# Designing an antibody against an acyl carrier protein

A methionine lies at the heart of this site on an acyl carrier protein from Lachnospiraceae, in a helical stretch where hydrophobic and acidic side chains mingle. The binder is an antibody Fv. All structures and binding changes here are computed predictions, unconfirmed by measurement.

Target: MKDVKGTIIKIIAEYLDKEEAEISPTATFSEIGLDSLDIMELVMQMQEELDCKIELSQEITTIDKLVELIEKQ

Starting design: VH: QVQLVQSGAEVKKPGASVKVSCKASGYTFTDYLIHWVRQAPGQGLEWVGWINPSLNFFFYAQKFRGRVTMTRDTSISTAYMELSRLRSDDTAVYYCARAVGKDDLLAAGYWGRGTLVTVSS VL: QAVLTQPPSVSGAPGQRVTISCTGSSSNNRYRDDVHWYQQLPGTAPKLLIYGNSNRPSGVPDRFSGSKSGTSASLAITGLQAEDEADYYCQSAGDGGDGAVFGGGTQLTVL

Structure prediction before any mutation:
């Protein structure tokens, strides 16, 4: 049983060297300090950790939207 | 072996659009970034943007935002670059290139032969 | 706006060592301030020579080497050969760190 949201928040927090509580799942990736290359690196780690395939679209701009995308798989 | 096969040369009038294709083979298309780079006659290399084919995610150089669109069709392992509202200073060879590795995002390790786009009246 | 500055030309005799400088990378301390080098023979597509400051892809001879100190990078070519006569470009991340920028290029002449 995998906690998708918790795993994503953990990966992002480690990448940014922040506490998990500092990571807002409703803020945009840009607002939490992630650029386009950061997002790609993080999504590659998420695919490996969650053993899943992720296809983003331009409307996937927050952790909550990314979690929703992954959980529908 | 990695191959990137680009569409043929194009001649366009000012104001038109062009769509250049880049068909990949010899590797898993969705695992690597595709960069687009252009070179005007007698000039240096100019980066246009990149696309991640797996994520359908892209980033463009500021100079081209509003005029360039990068897309891909993963069923045929093909990337596309479309440039609109062409003007004579868009005349260049347009290259597609694959990132050297999965973690080496900005280094372009494998290059197509280029597509000459000529914009003239 | 990041600008990578290269000398417009360099020259050397066969067998000699030449260096090509690339200055002005503006990236922060994310490894995206790495410098990459490309060779472009006349009428051909560029070819990656060096990535990540100093790594050679498979098939690139060890007489090509790269280094970086601060905002200054260097490509060194030893044992210069006539076939090395080409244009050489450095490349790094652009402003913001998630795009790219090329240097203006250096024309190497082998005398």

Numbering is sequential along each chain, and binder residues are marked heavy or light. Initially, heavy Leu33, Trp50, Asn52, Leu55 and Leu105 surround that methionine, target Met40.

## Heavy Phe57 to Tyr and heavy Leu105 to Tyr

Problem: After these swaps, does the antibody bind more or less avidly than the starting design?

Solution: Far more avidly, by prediction. In CDR-H2, heavy Tyr57 keeps the phenylalanine's contacts with target Ser36, Ile39 and Leu56 and adds Met40. In CDR-H3, heavy Tyr105 covers target Leu37, Met40 and Glu41 as leucine does, but also hydrogen-bonds to Glu41, which a leucine side chain cannot. Either could supply the gain, and both carry forward.

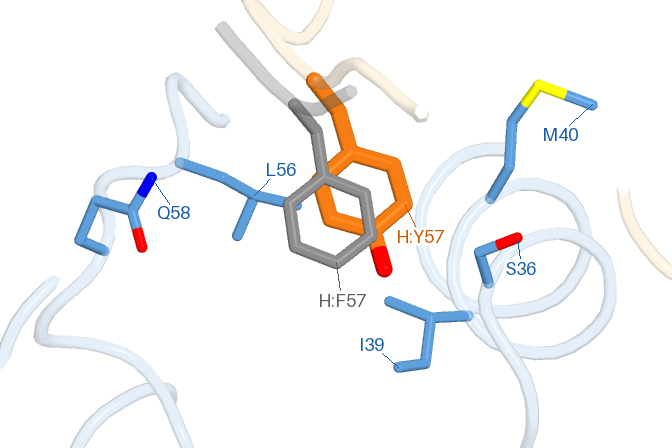
Heavy Phe57 (old, gray) to Tyr (new, orange), with target Ser36, Ile39, Met40 and Leu56 in blue. Throughout, dashed lines are the polar contacts of just the one model drawn; the text goes by what most predictions agree on, which may be fewer bonds.

## Heavy Ser54 to Asp and heavy Phe58 to Met

Problem: Is binding gained or reduced with these CDR-H2 swaps?

Solution: Gained, as modelled. Heavy Ser54 only grazes the target, whereas aspartate hydrogen-bonds to target Gln47 and meets Lys53 with a salt bridge and a backbone hydrogen bond. Heavy position 58 goes from brushing target Gln58 to no lasting contact. Aspartate is the likelier contributor, and both swaps stay.

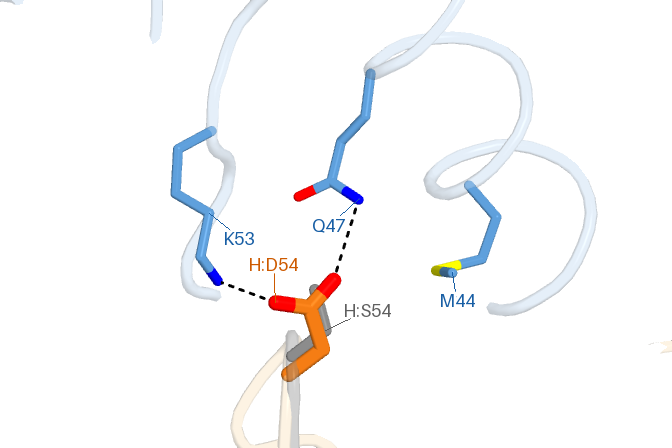
Heavy Ser54 to Asp beside target Met44, Gln47 and Lys53.

## Heavy Asp54 to Tyr and light Gly99 to Phe

Problem: Any binding benefit from these aromatic swaps?

Solution: None; they are a large predicted liability. Heavy Tyr54 merely skims target Gln47 and Lys53, forfeiting the aspartate's bonds. In CDR-L3, light Phe99 rests against target Asp35, Ser36 and Leu37, contacts that glycine lacks, but this apparently cannot compensate. Neither swap stays.

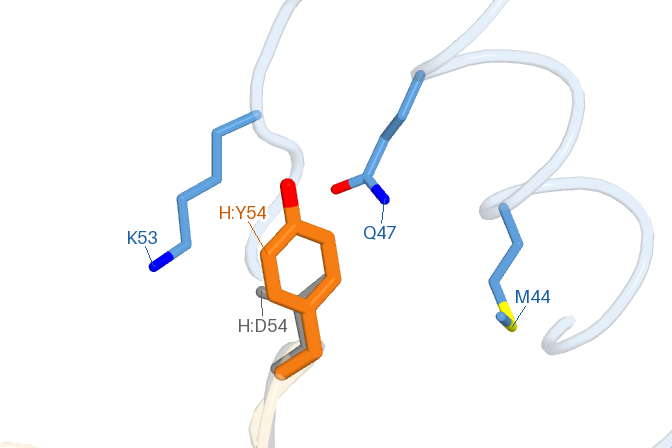
Heavy Asp54 to Tyr near target Met44, Gln47 and Lys53.

## Heavy Asp54 to Tyr alone

Problem: True or false: this mutant binds less tightly than the best design so far.

Solution: True, it is predicted to bind less tightly and is dropped. Tyrosine trades the bonds to target Gln47 and Lys53 for contact with Met44. Heavy Leu55 also loses its backbone hydrogen bond to target Leu56, and heavy Arg72 its salt bridge to target Glu55. The decline is milder than the previous mutant's, suggesting that light Phe99 adds harm there.

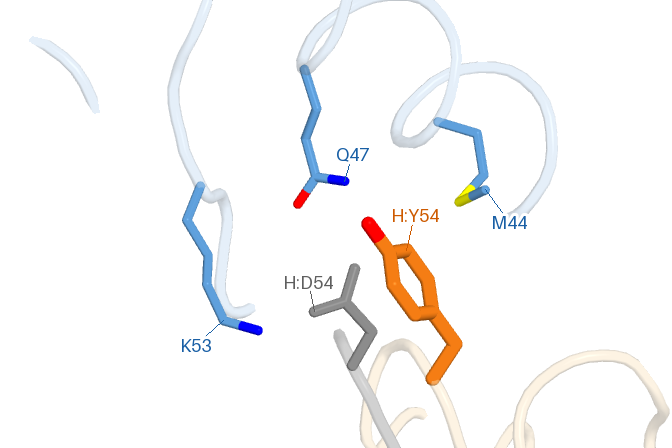
Heavy Asp54 to Tyr with target Met44, Gln47 and Lys53.

## Heavy Leu55 to Val and heavy Tyr57 to Ile

Problem: After these swaps, is binding more or less avid?

Solution: Less avid, in the model. Heavy Leu55 touches target Met40, Val43, Met44 and Leu56; the shorter valine keeps only Val43 and the backbone bond to Leu56. Heavy Ile57 loses the ring's contact with target Ser36. Thinner coverage of the helix probably explains the decline, and both swaps are discarded.

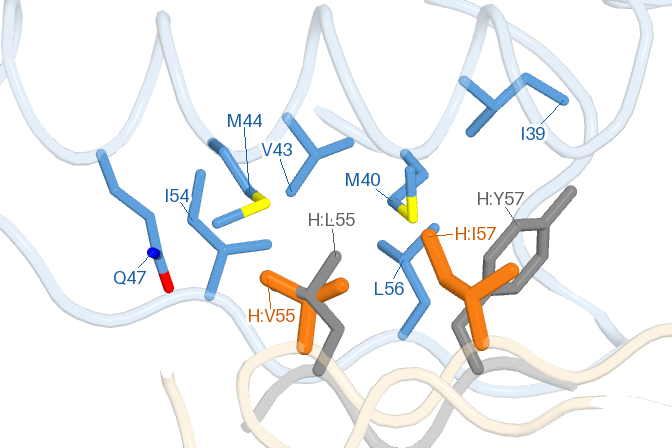
Heavy Leu55 to Val and Tyr57 to Ile among target Ile39, Met40, Val43, Met44 and Leu56.

## Heavy Tyr57 to Ile alone

Problem: Is binding gained or reduced with this single swap?

Solution: Greatly reduced, by prediction, so tyrosine stays. Isoleucine retains target Met40 and Leu56 but misses Ser36 and Ile39, and heavy Asp54 loses its hydrogen bond to target Gln47. A branched side chain seems a poor substitute for a broad ring. The contacts do not clearly explain why this fares worse than the preceding double mutant.

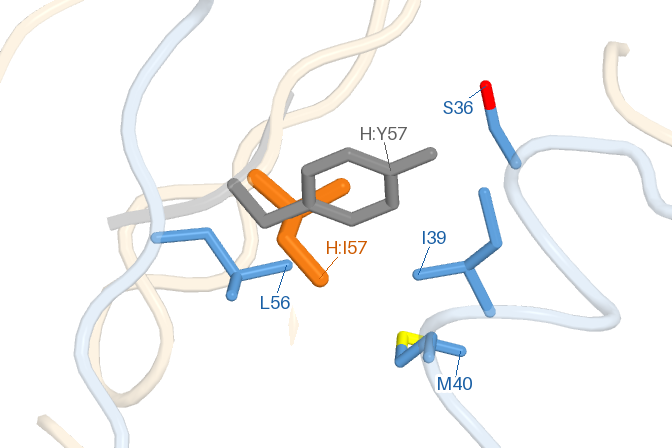
Heavy Tyr57 to Ile beside target Ser36, Ile39, Met40 and Leu56.

## Heavy Tyr57 to Phe and light Gly99 to Thr

Problem: Any binding benefit from this pair?

Solution: No evident benefit or harm is predicted. Heavy Phe57 touches the same target residues as tyrosine, and light position 99 has no persistent contact either way. The ring therefore seems to matter more than its hydroxyl. Neither swap is adopted.

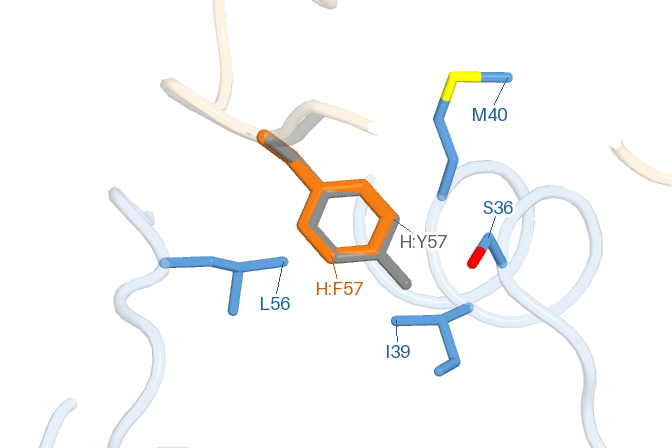
Heavy Tyr57 to Phe near target Ser36, Ile39, Met40 and Leu56.

## Heavy Tyr57 to Glu

Problem: True or false: this mutant binds less tightly than the best design so far.

Solution: True; computed binding is far weaker, and the swap is rejected. No reliable bound arrangement emerges, so the new contacts are unknown. Replacing a ring with a charge among hydrophobic target Ile39, Met40 and Leu56 is plausibly costly.

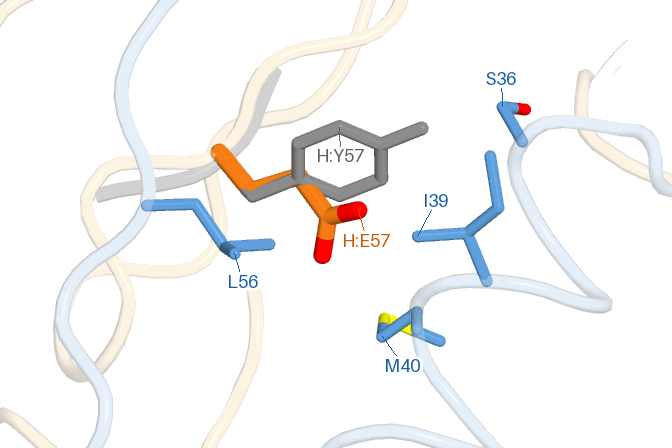
Heavy Tyr57 to Glu, overlaid on the earlier design's pose, with target Ser36, Ile39, Met40 and Leu56.

## Heavy Tyr57 to His and light Arg30 to Val

Problem: Does this mutant bind more or less avidly?

Solution: Much less avidly, the model suggests, and its placement is uncertain. Histidine, smaller and more polar than tyrosine, may suit target Ile39, Met40 and Leu56 poorly. Light Arg30 has no stable contact at this stage, though its charge may complement the acidic target. The effects cannot be separated, and neither swap stays.

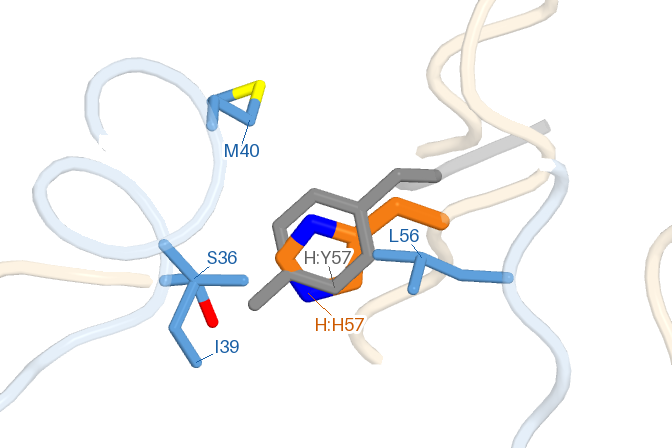
Heavy Tyr57 to His with target Ser36, Ile39, Met40 and Leu56.

## Heavy Asp54 to Thr and light Arg32 to Pro

Problem: Is binding gained or reduced with these swaps?

Solution: Sharply reduced, as computed, with no dependable structure of the complex. Both remove charges used in salt bridges: heavy Asp54 pairs with target Lys53, and light Arg32 with target Asp35 and Asp38. Proline might also distort CDR-L1. Both are dropped.

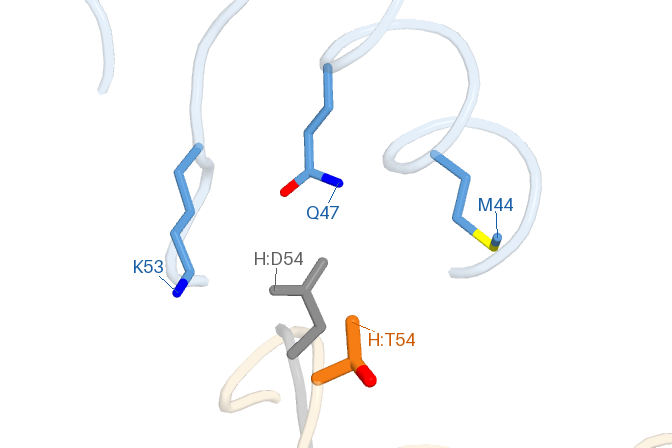
Heavy Asp54 to Thr with target Met44, Gln47 and Lys53.

## Heavy Leu55 to Val and light Gly96 to Phe

Problem: Any binding benefit from these two swaps?

Solution: None; the pair is a predicted liability and is set aside. Heavy Val55 again misses target Met40 and Met44. Light Phe96, like glycine, only brushes target Asp35, while light Asp98 loses a hydrogen bond to the backbone of target Ser36. Valine's short reach is a plausible cause, though no mutant isolates it.

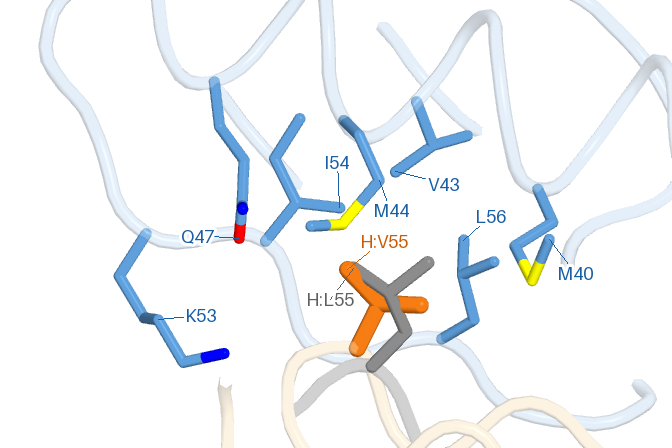
Heavy Leu55 to Val beside target Met40, Val43, Met44 and Leu56.

## Light Tyr31 to Lys

Problem: True or false: this mutant binds less tightly than the best design so far.

Solution: False; it is predicted to bind more tightly. Light Tyr31, in CDR-L1, has no regular partner by now, whereas lysine forms salt bridges with target Asp35 and Asp38. This acidic pair apparently welcomes another positive charge beside light Arg32. The swap carries forward.

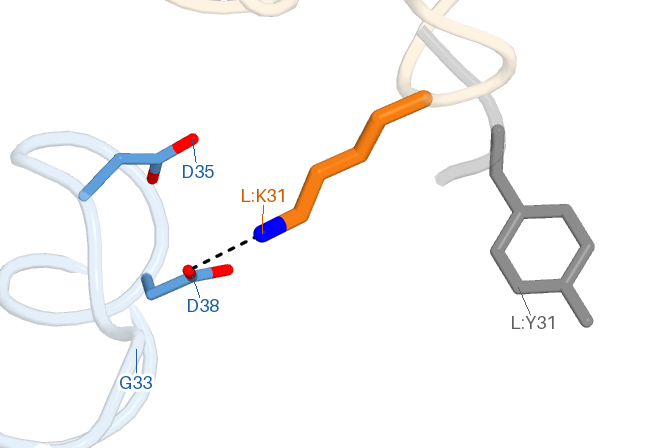
Light Tyr31 to Lys, with the old binder overlaid on the new pose, near target Gly33, Asp35 and Asp38.

## Heavy Asp54 to Trp and heavy Tyr57 to Gln

Problem: After these swaps, does the antibody bind more or less avidly?

Solution: Far less avidly, by prediction, and the complex cannot be modelled with confidence. Tryptophan lacks the charge that pairs with target Lys53, and glutamine lacks the ring that covers target Ile39 and Met40. Either loss could be responsible, and neither swap is kept.

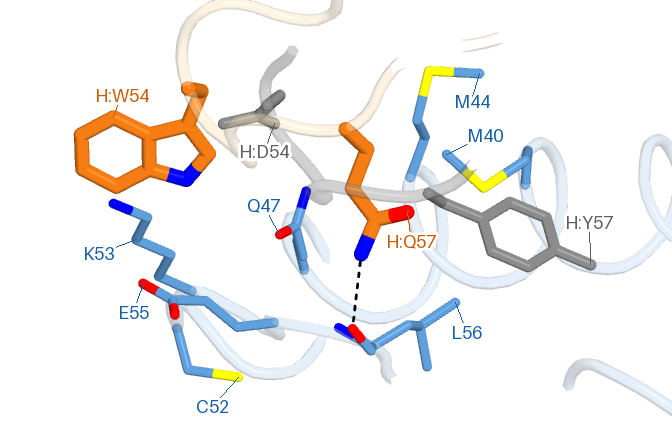
Heavy Asp54 to Trp and Tyr57 to Gln with target Met40, Gln47, Lys53 and Leu56.

## Heavy Asp54 to Glu and heavy Tyr105 to Asn

Problem: Is binding gained or reduced with this pair?

Solution: Greatly reduced, as modelled. Heavy Glu54 keeps the hydrogen bond to target Gln47 but loses the Lys53 salt bridge, so length may matter alongside charge. Heavy Asn105 scarcely reaches target Leu37 and Met40 and lacks tyrosine's bond to Glu41. Heavy Trp50 also loses target Met40. Both swaps are rejected.

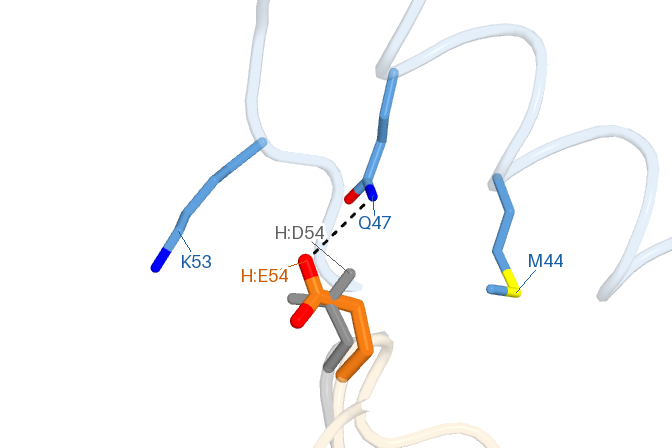
Heavy Asp54 to Glu beside target Met44, Gln47 and Lys53.

## Heavy Asp54 to Leu and heavy Tyr57 to Gln

Problem: Any binding benefit from these swaps?

Solution: None; the computed penalty is large. Heavy Leu54 leans on target Met44 instead of bonding to Gln47 and Lys53. Heavy Gln57 hydrogen-bonds to the backbone of target Ser36 but loses Ile39, and heavy Trp50 parts from target Met40. The new bond apparently cannot repay these losses, and neither swap stays.

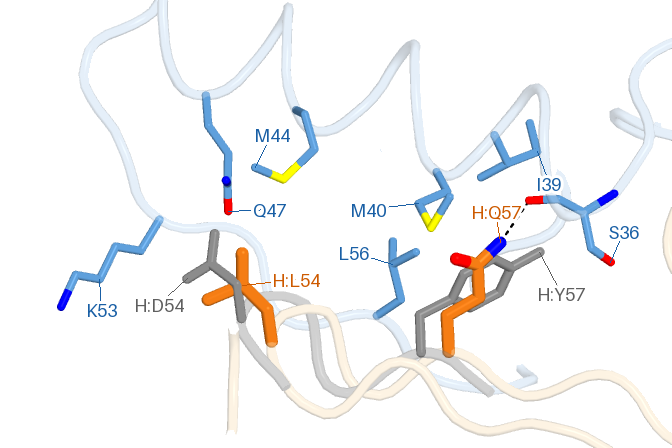
Heavy Tyr57 to Gln and Asp54 to Leu among target Ser36, Ile39, Met40, Met44, Gln47 and Lys53.

## What this target wants

The best design overall carries heavy Ser54 to Asp, Phe57 to Tyr, Phe58 to Met and Leu105 to Tyr, plus light Tyr31 to Lys. Its interface is confidently modelled, and its predicted binding far exceeds the starting design's.

Final design: VH: QVQLVQSGAEVKKPGASVKVSCKASGYTFTDYLIHWVRQAPGQGLEWVGWINPDLNYMFYAQKFRGRVTMTRDTSISTAYMELSRLRSDDTAVYYCARAVGKDDYLAAGYWGRGTLVTVSS VL: QAVLTQPPSVSGAPGQRVTISCTGSSSNNRKRDDVHWYQQLPGTAPKLLIYGNSNRPSGVPDRFSGSKSGTSASLAITGLQAEDEADYYCQSAGDGGDGAVFGGGTQLTVL

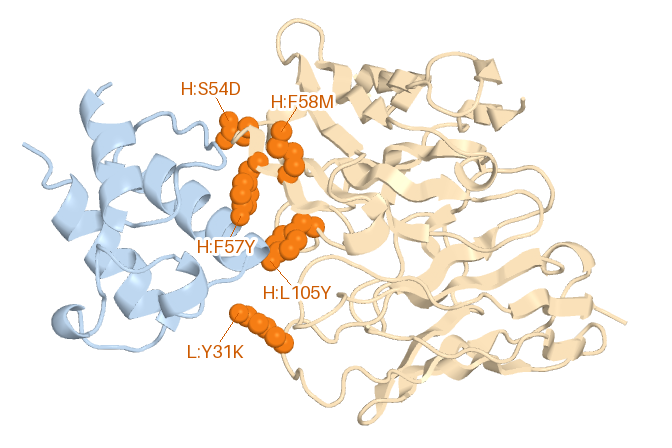
The final complex, target pale blue and binder pale orange, with side chains changed from the start as orange spheres.

The predictions favor broad hydrophobic coverage around target Met40: tyrosine or phenylalanine at heavy 57, leucine's reach at heavy 55, and a tyrosine at heavy 105 that also bonds to target Glu41. The last two preferences rest on paired swaps.

At the edges, they favor complementary charges: heavy Asp54 toward target Lys53 and Gln47, and light Lys31 and Arg32 toward target Asp35 and Asp38. They disfavor giving up those salt bridges, shrinking the central side chains, or replacing the ring at heavy 57 with a branched, charged or more polar residue.